# Varying a minibinder against a gammaproteobacterial adhesin domain

The binder covered a stretch of strands and loops on an adhesin domain-containing protein from Gammaproteobacteria. This surface was rich in valine and glycine, with charged residues on one side and an exposed phenylalanine and isoleucine on another.

Target sequence: MKISHSLTFPASLLIAASLFSTAAVAASSKTISRVIDASSLESVEFEISVGDVEIEVYDGDEIQLEIRIESQRSWLSFRKGDVSDVELEVRGSGSYVFLGIDERRIQQHWRIMLPASLAVQLDLGVGDVRIRDFTNSLEMNVGVGAARVGINDTDYAEIHLSAGVGDASIRGYNTGTDNERSFISAESYYHGSGDLQIDIEVGVGDVSVRNR

Starting binder, 76 residues: MSEERKETVELKVGGFDITIVFIPEDNVIIIKISANGGEPYVLRIELPSPLASELAIERTIEHVIKVFEEEARRRR

Folding the sequences together gives this model.
């Protein structure tokens, strides 16, 4: 019997490569990219502490995420501005998915391609939300910031916007819109003949919905 | 005595620096929120009347504190 087998050590090379990868490093920024199968989903929830969110609605069956994360660099901080351990939390339950990052001392810039079939719940502590070509149910809360939602030629049973300090407006419907200001606060209502609901509350800032 | 036209509030809540400034010339409040080392988020709100400035600032402080108190309760 001849013993002429050569041994390959691929695991050693992988481990060494992993060790060099850890030099990514007191990083003050990183990008998270994810694709989530939405073919069996009916709804999605986003929870974001500080940052901005751009959602473009499209006719597909995957949620496509790109999240850029940035942290503070300060000589007076007791905490490092290292974001390398920040992870996207993904929780699913039946036809629902939750997406969030449980870290308040970072800025997050979310860019989302969203299937039109999904209803959305979105919570943002501080920042801006922009949604384009939306056609589904929406519940949104923004603590401090702005929300702008573009609807793609769709009627609704009700759209309700409120701003605790700031402005609220609904545009692009012929009738059924009532825009009201009460000193520093504003509300806007639309009642139509669709089946879906939009409800957006902004604590401080402006909120608008426009139908094409 | 007539030089008291600025209204600036500075807060530190949960590691964020918050500045609220009333600009009487434009009847506007400016809110700047720094999330530690990043660029500040800047929000500009036009007021319906100069008489709104104190209430608008007070309500803004309340909402900002609420946002960061909710975040603090979630973290342990």
């Amino acid at each position: 019997m001849k013993i002429s087998h050569s041994l390959t050590f691929p695991a050693s090379l992988l481990i060494a490569a992993s060790l060099f990868s850890t030099a990514a490093v007191a990083a003050s920024s990183k990008t998270i990219s994810r694709v989530i199968d939405a073919s069996s989903l009916e709804s999605v929830e986003f929870e974001i502490s500080v940052g901005d969110v751009e959602i473009e609605v499209y006719d597909g069956d995957e949620i496509q995420l790109e999240i850029r994360i940035e942290s503070q660099r300060s000589w007076l901080s007791f905490r490092k501005g290292d974001v390398s351990d920040v992870e996207l939390e993904v929780r699913g339950s039946g036809s629902y998915v939750f997406l969030g990052i449980d870290e308040r001392r970072i800025q997050q810039h979310w860019r989302i391609m969203l299937p039109a079939s999904l209803a959305v719940q979105l919570d943002l502590g501080v920042g801006d939300v922009r949604i384009r070509d939306f056609t589904n149910s929406l519940e949104m809360n923004v603590g401090v910031g702005a929300a702008r939602v573009g609807i793609n030629d769709t009627d609704y049973a009700e759209i309700h916007l409120s701003a605790g300090v700031g402005d609220a407006s609904i545009r692009g419907y012929n009738t059924g819109t009532d825009n009201e200001r009460s000193f520093i606060s504003a509300e806007s209502y639309y009642h139509g003949s669709g089946d879906l609901q939009i409800d957006i509350e902004v604590g401080v800032g402006d909120v608008s919905v426009r139908n094409r | 005595m007539s030089e008291e036209r600025k209204e600036t509030v500075e807060l530190k809540v949960g590691g964020f620096d918050i500045t609220i400034v009333f600009i009487p010339e434009d009847n506007v409040i400016i809110i700047k929120i720094s999330a530690n080392g990043g660029e500040p988020y800047v929000l500009r709100i036009e007021l319906p009347s100069p008489l709104a400035s104190e209430l608008a600032i007070e309500r803004t402080i309340e909402h900002v504190i609420k946002v960061f108190e909710e975040e603090a309760r979630r973290r342990r």

The binder met this surface with its strands, loops and single helix. All structures and binding effects described here were model predictions, and experiments might show otherwise. Each variant was compared with the reference, the best design up to that point, and every substitution was in the binder.

## A35→I + S53→L + R59→M

For the A35→I + S53→L + R59→M variant, predicted affinity declined sharply. Helix residue R59 had rested against target I184, while A35 grazed the target and S53 made no lasting contact. The variant could not be placed reliably, leaving the cause unclear.

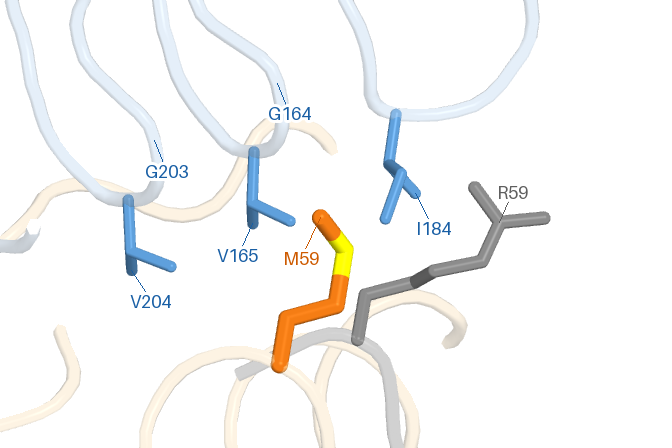
R59→M near target V165, I184 and V204, with the old side chain gray, the new one orange and target residues blue. Throughout, dashed lines are the polar contacts of just the one model drawn; the discussion ignores those that don't recur across predictions.

## N36→T + Y41→V + I45→V

N36→T + Y41→V + I45→V was expected to weaken the complex. On strand 4, Y41 had covered target V126, G127, D128 and G145 and hydrogen-bonded to D128, while I45 met target V165. Valine lacks tyrosine's ring and hydroxyl, a plausible cost, although no dependable pose emerged.

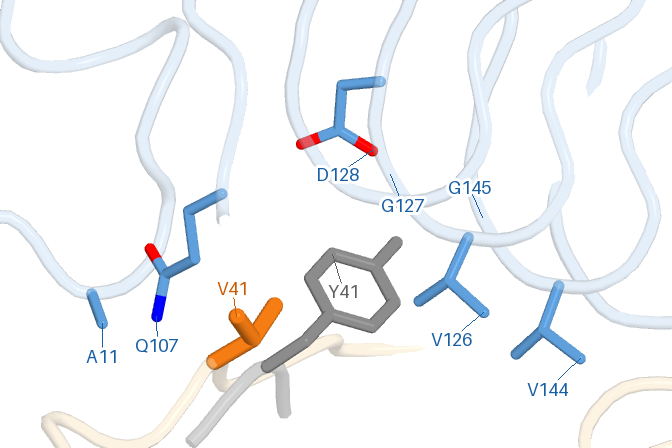
Y41→V beside target V126, G127, D128 and G145.

## G15→W + A35→V + E71→R

Modelled binding after G15→W + A35→V + E71→R improved greatly. Loop residue W15 lay against target R104 and R105, and V35 on strand 3 reached target V50 and R105. On the helix, R71 gave up glutamate's hydrogen bond to target S49 but formed a salt bridge with target D123 and a hydrogen bond to the L124 backbone. Added surface and better charge pairing may both have helped. This variant became the reference.

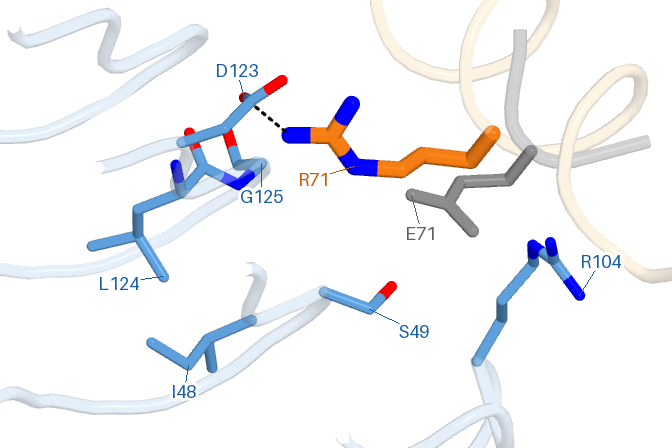
E71→R among target S49, R104, D123 and L124.

## L43→K + R71→E + R74→K

Our model estimated that L43→K + R71→E + R74→K greatly diminished binding, and it found no trustworthy pose. L43 had contacted target V204 and G205, a poor setting for a charge. R71 and R74 had both paired with target D123, which would probably repel a glutamate.

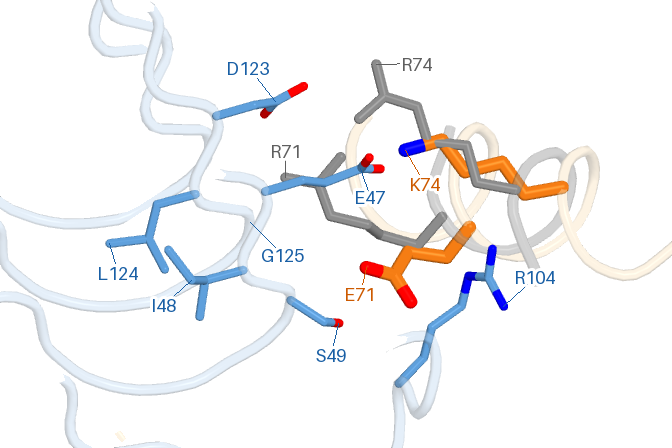
R71→E + R74→K near target E47 and D123, with the variant laid onto the reference pose.

## N36→D + Y41→K + R71→E

For the N36→D + Y41→K + R71→E variant, computed affinity fell steeply. N36 had only brushed the target, but the other substitutions removed the ring over target G127 and the cation paired with target D123. Either could have mattered, as the binder's position was unresolved.

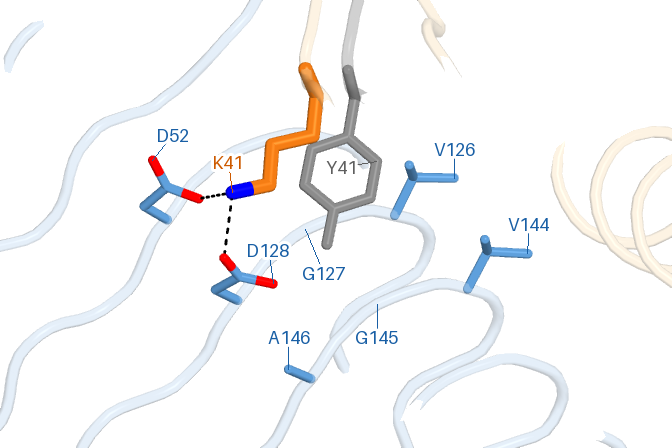
Y41→K near target V126, G127 and D128.

## Y41→R + L51→Y + A52→G

Y41→R + L51→Y + A52→G was predicted to weaken the complex. R41 formed a salt bridge with target D52 and a hydrogen bond to target Q107, but abandoned tyrosine's contacts with V126, D128 and G145. Binder G52 lost target F183, and Y51 found no steady partner. The new polar bonds apparently did not repay the lost packing.

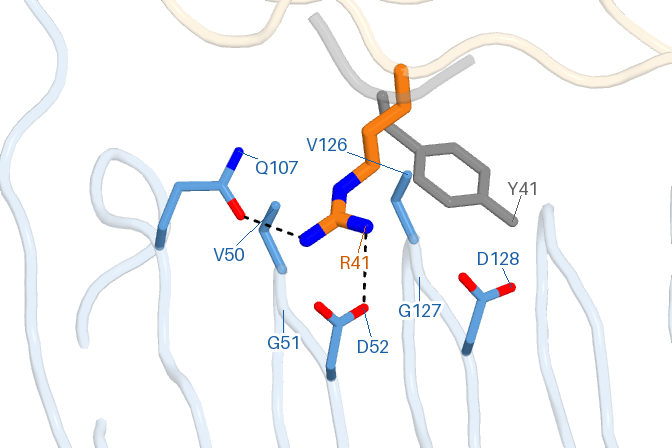
Y41→R with target D52, Q107, G127 and D128.

## A52→V + A56→L + R59→M

Predicted binding after A52→V + A56→L + R59→M deteriorated. V52 lost alanine's contact with target F183, and L56 and M59 only skimmed target I184. Greater hydrophobicity on this part of the helix did not produce a closer fit.

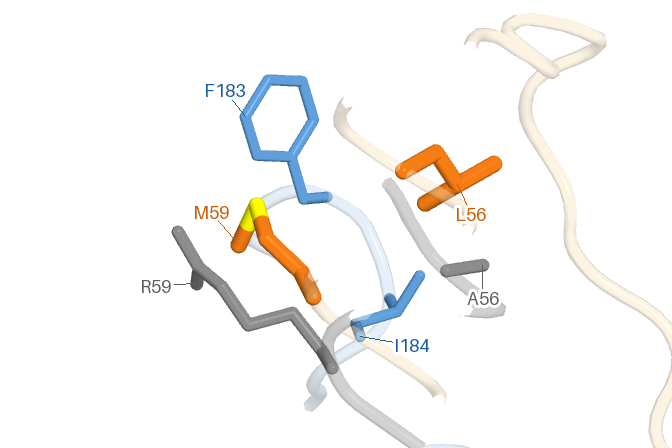
R59→M + A56→L near target F183 and I184, with the old binder laid onto the new pose.

## R59→F + R71→H + R74→Y

Our model estimated that R59→F + R71→H + R74→Y diminished binding. F59 reached both target F183 and I184, but H71 and Y74 lost the salt bridges to target D123 and E47. These largely neutral rings seemed poor replacements for arginine beside acidic residues.

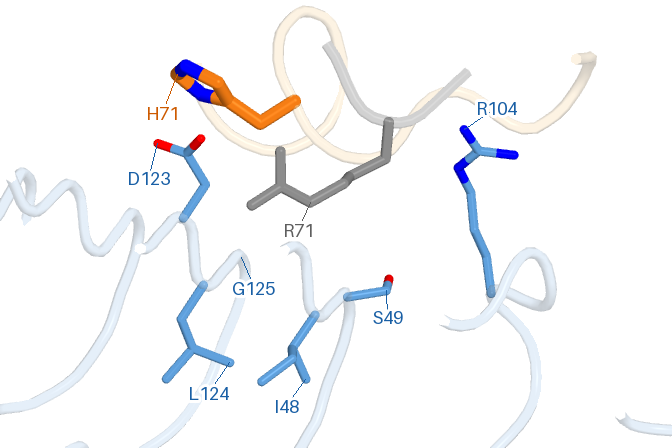
R71→H near target S49, R104 and D123.

## K6→E + E54→D + K66→R

For the K6→E + E54→D + K66→R variant, predicted affinity improved. None of these positions, one in a loop and two on the helix, held a steady target contact before or after, so the contacts did not explain the gain. This variant became the reference.

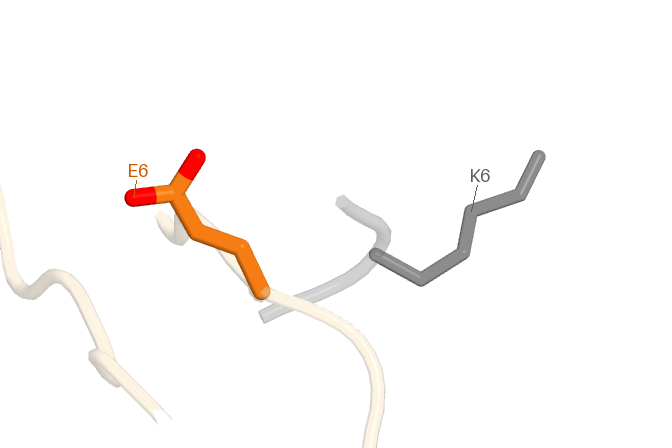
K6→E, with the old binder laid onto the new pose and no target residue close enough to draw.

## I33→V + V35→I + R71→E

I33→V + V35→I + R71→E was expected to weaken the complex severely. The pose shifted, and V33 on strand 3 kept target V126 but lost V144, while I35 added target V50. E71 touched only target G125, forfeiting the D123 salt bridge and the hydrogen bonds to I48 and R104. Charge reversal was a likely contributor.

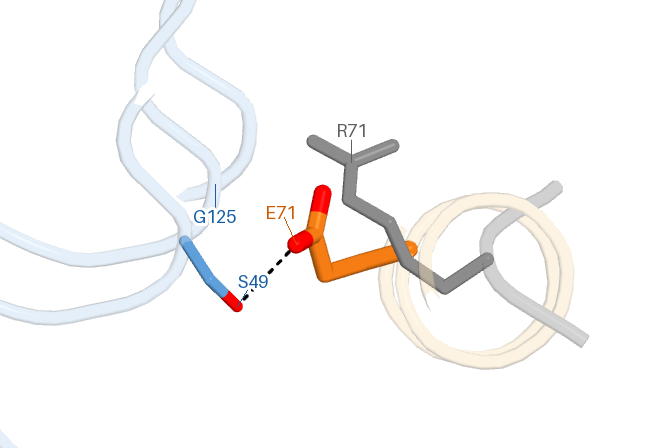
R71→E beside target S49 and G125, with the old binder laid onto the new pose.

## I45→M + A52→E + T60→P

Computed binding after I45→M + A52→E + T60→P deteriorated markedly. M45 retained target V165, but E52 lost target F183, and P60 met target I184 instead of V204. Proline may have distorted the helix, and in the shifted pose binder W15, V35 and N36 all lost target R105.

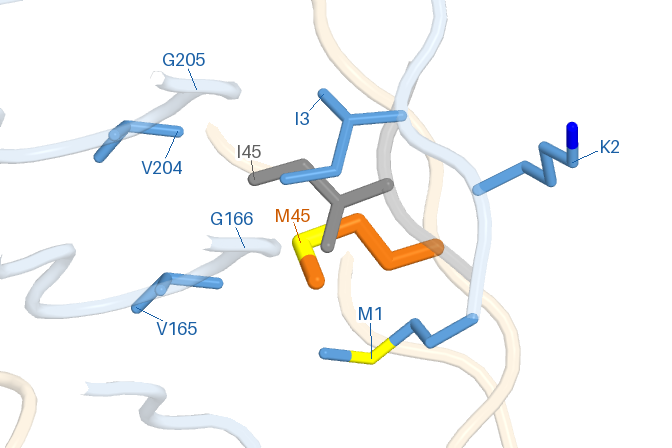
I45→M near target V165, G166, V204 and G205.

## N36→D + A56→G + R73→L

Our model estimated that N36→D + A56→G + R73→L strongly diminished binding. D36 exchanged a hydrogen bond to the target R105 backbone for a salt bridge with R104, while G56 and L73 lost faint contacts. The binder moved, separating its F16 from target V50 and its I33 from target V126, losses that perhaps outweighed the new ion pair.

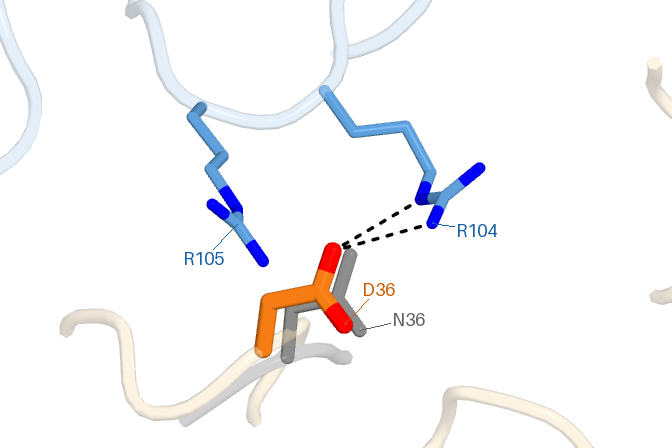
N36→D beside target R104 and R105, with the old binder laid onto the new pose.

## R71→G + A72→D + R74→D

For the R71→G + A72→D + R74→D variant, modelled affinity declined sharply. G71 kept only its backbone hydrogen bond to target R104, which D72 merely grazed. The salt bridges to target E47 and D123 vanished, suggesting that this end of the helix needed positive charge.

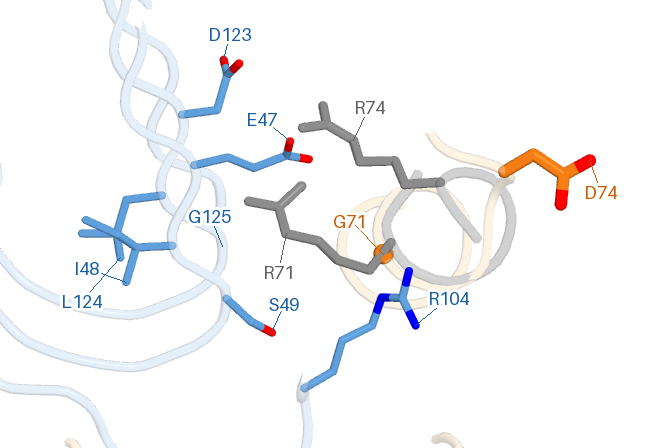
R71→G + R74→D near target E47, R104 and D123.

## A52→L + L55→Y + V67→T

A52→L + L55→Y + V67→T was predicted to weaken the complex. As the pose shifted, L52 lost target F183, Y55 kept F183 but lost I184, and T67 kept target G143 but lost G125. The original aliphatic side chains appeared to fit these patches better.

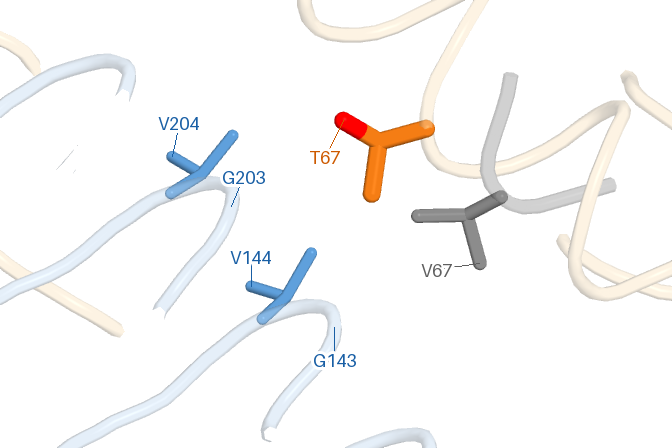
V67→T near target G143, V144, G203 and V204, with the old binder laid onto the new pose.

## Y41→M + V64→D + R71→N

Expected binding after Y41→M + V64→D + R71→N deteriorated greatly, and no convincing complex was modelled. The substitutions removed tyrosine's bond to target D128 and arginine's charge beside target D123. They also put an acid where V64 had brushed hydrophobic target V144. Their separate costs could not be distinguished.

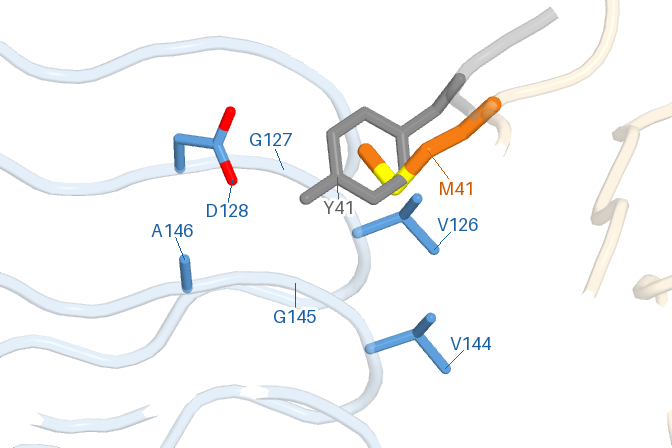
Y41→M beside target V126, G127, D128 and G145.

## I18→V + N36→T + I45→V

Our model estimated that I18→V + N36→T + I45→V boosted binding. Position 18 stayed clear of the target, T36 gave up the hydrogen bond to target R105, and V45 retained target V165. Binder L43 traded target G205 for G145, but the contacts offered no clear reason for the gain. N36→T + I45→V had earlier fared worse alongside Y41→V, which pointed to the tyrosine's removal as the problem there, although the references differed. This variant became the reference.

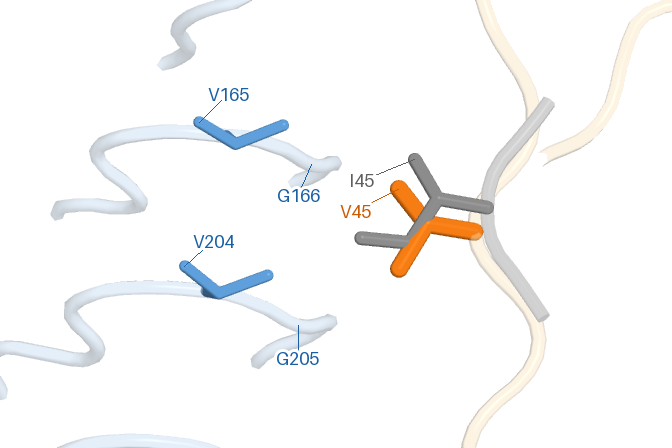
I45→V near target V165, G166, V204 and G205.

## The resulting design

The best design overall combined G15→W + A35→V + E71→R with K6→E + E54→D + K66→R and I18→V + N36→T + I45→V. It was predicted to bind far better than the start, with a confidently modelled interface.

Final sequence: MSEEREETVELKVGWFDVTIVFIPEDNVIIIKISVTGGEPYVLRVELPSPLASDLAIERTIEHVIRVFEERARRRR

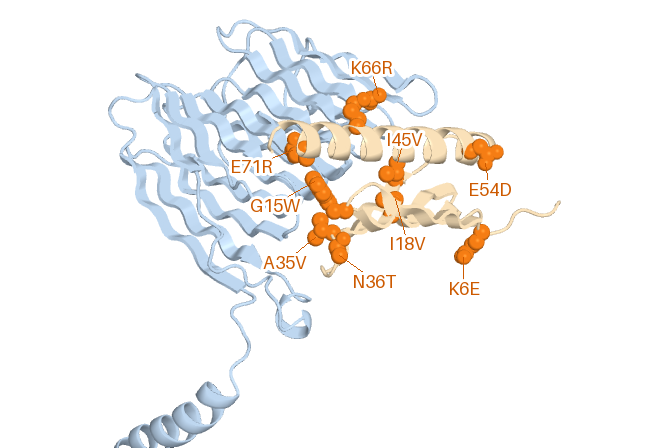
The final complex, with the target pale blue, the binder pale orange and side chains that differ from the start as orange spheres.

## What this target wants from a binder

The predictions favored a hydrophobic center, with binder F16, I33, V35, L43 and V45 covering target V50, V126, V144, V165 and V204. Tyrosine suited binder position 41, probably because its ring could lie over target glycines while its hydroxyl reached D128. Along the helix, the favored designs kept A52, L55 and R59 against target F183 and I184, T60 and H63 against target V204, and V67 over target G125 and G143.

At the charged edge, the predictions favored binder R71 and R74 facing target D123 and E47, and W15 against target R104 and R105. Every variant that replaced R71, Y41 or A52 fared worse. Acids at binder positions 71 and 74, charge among the hydrophobic contacts, and proline or glycine in the contacting helix also accompanied predicted losses. Because substitutions always came in groups, these preferences remained inferences about the individual positions.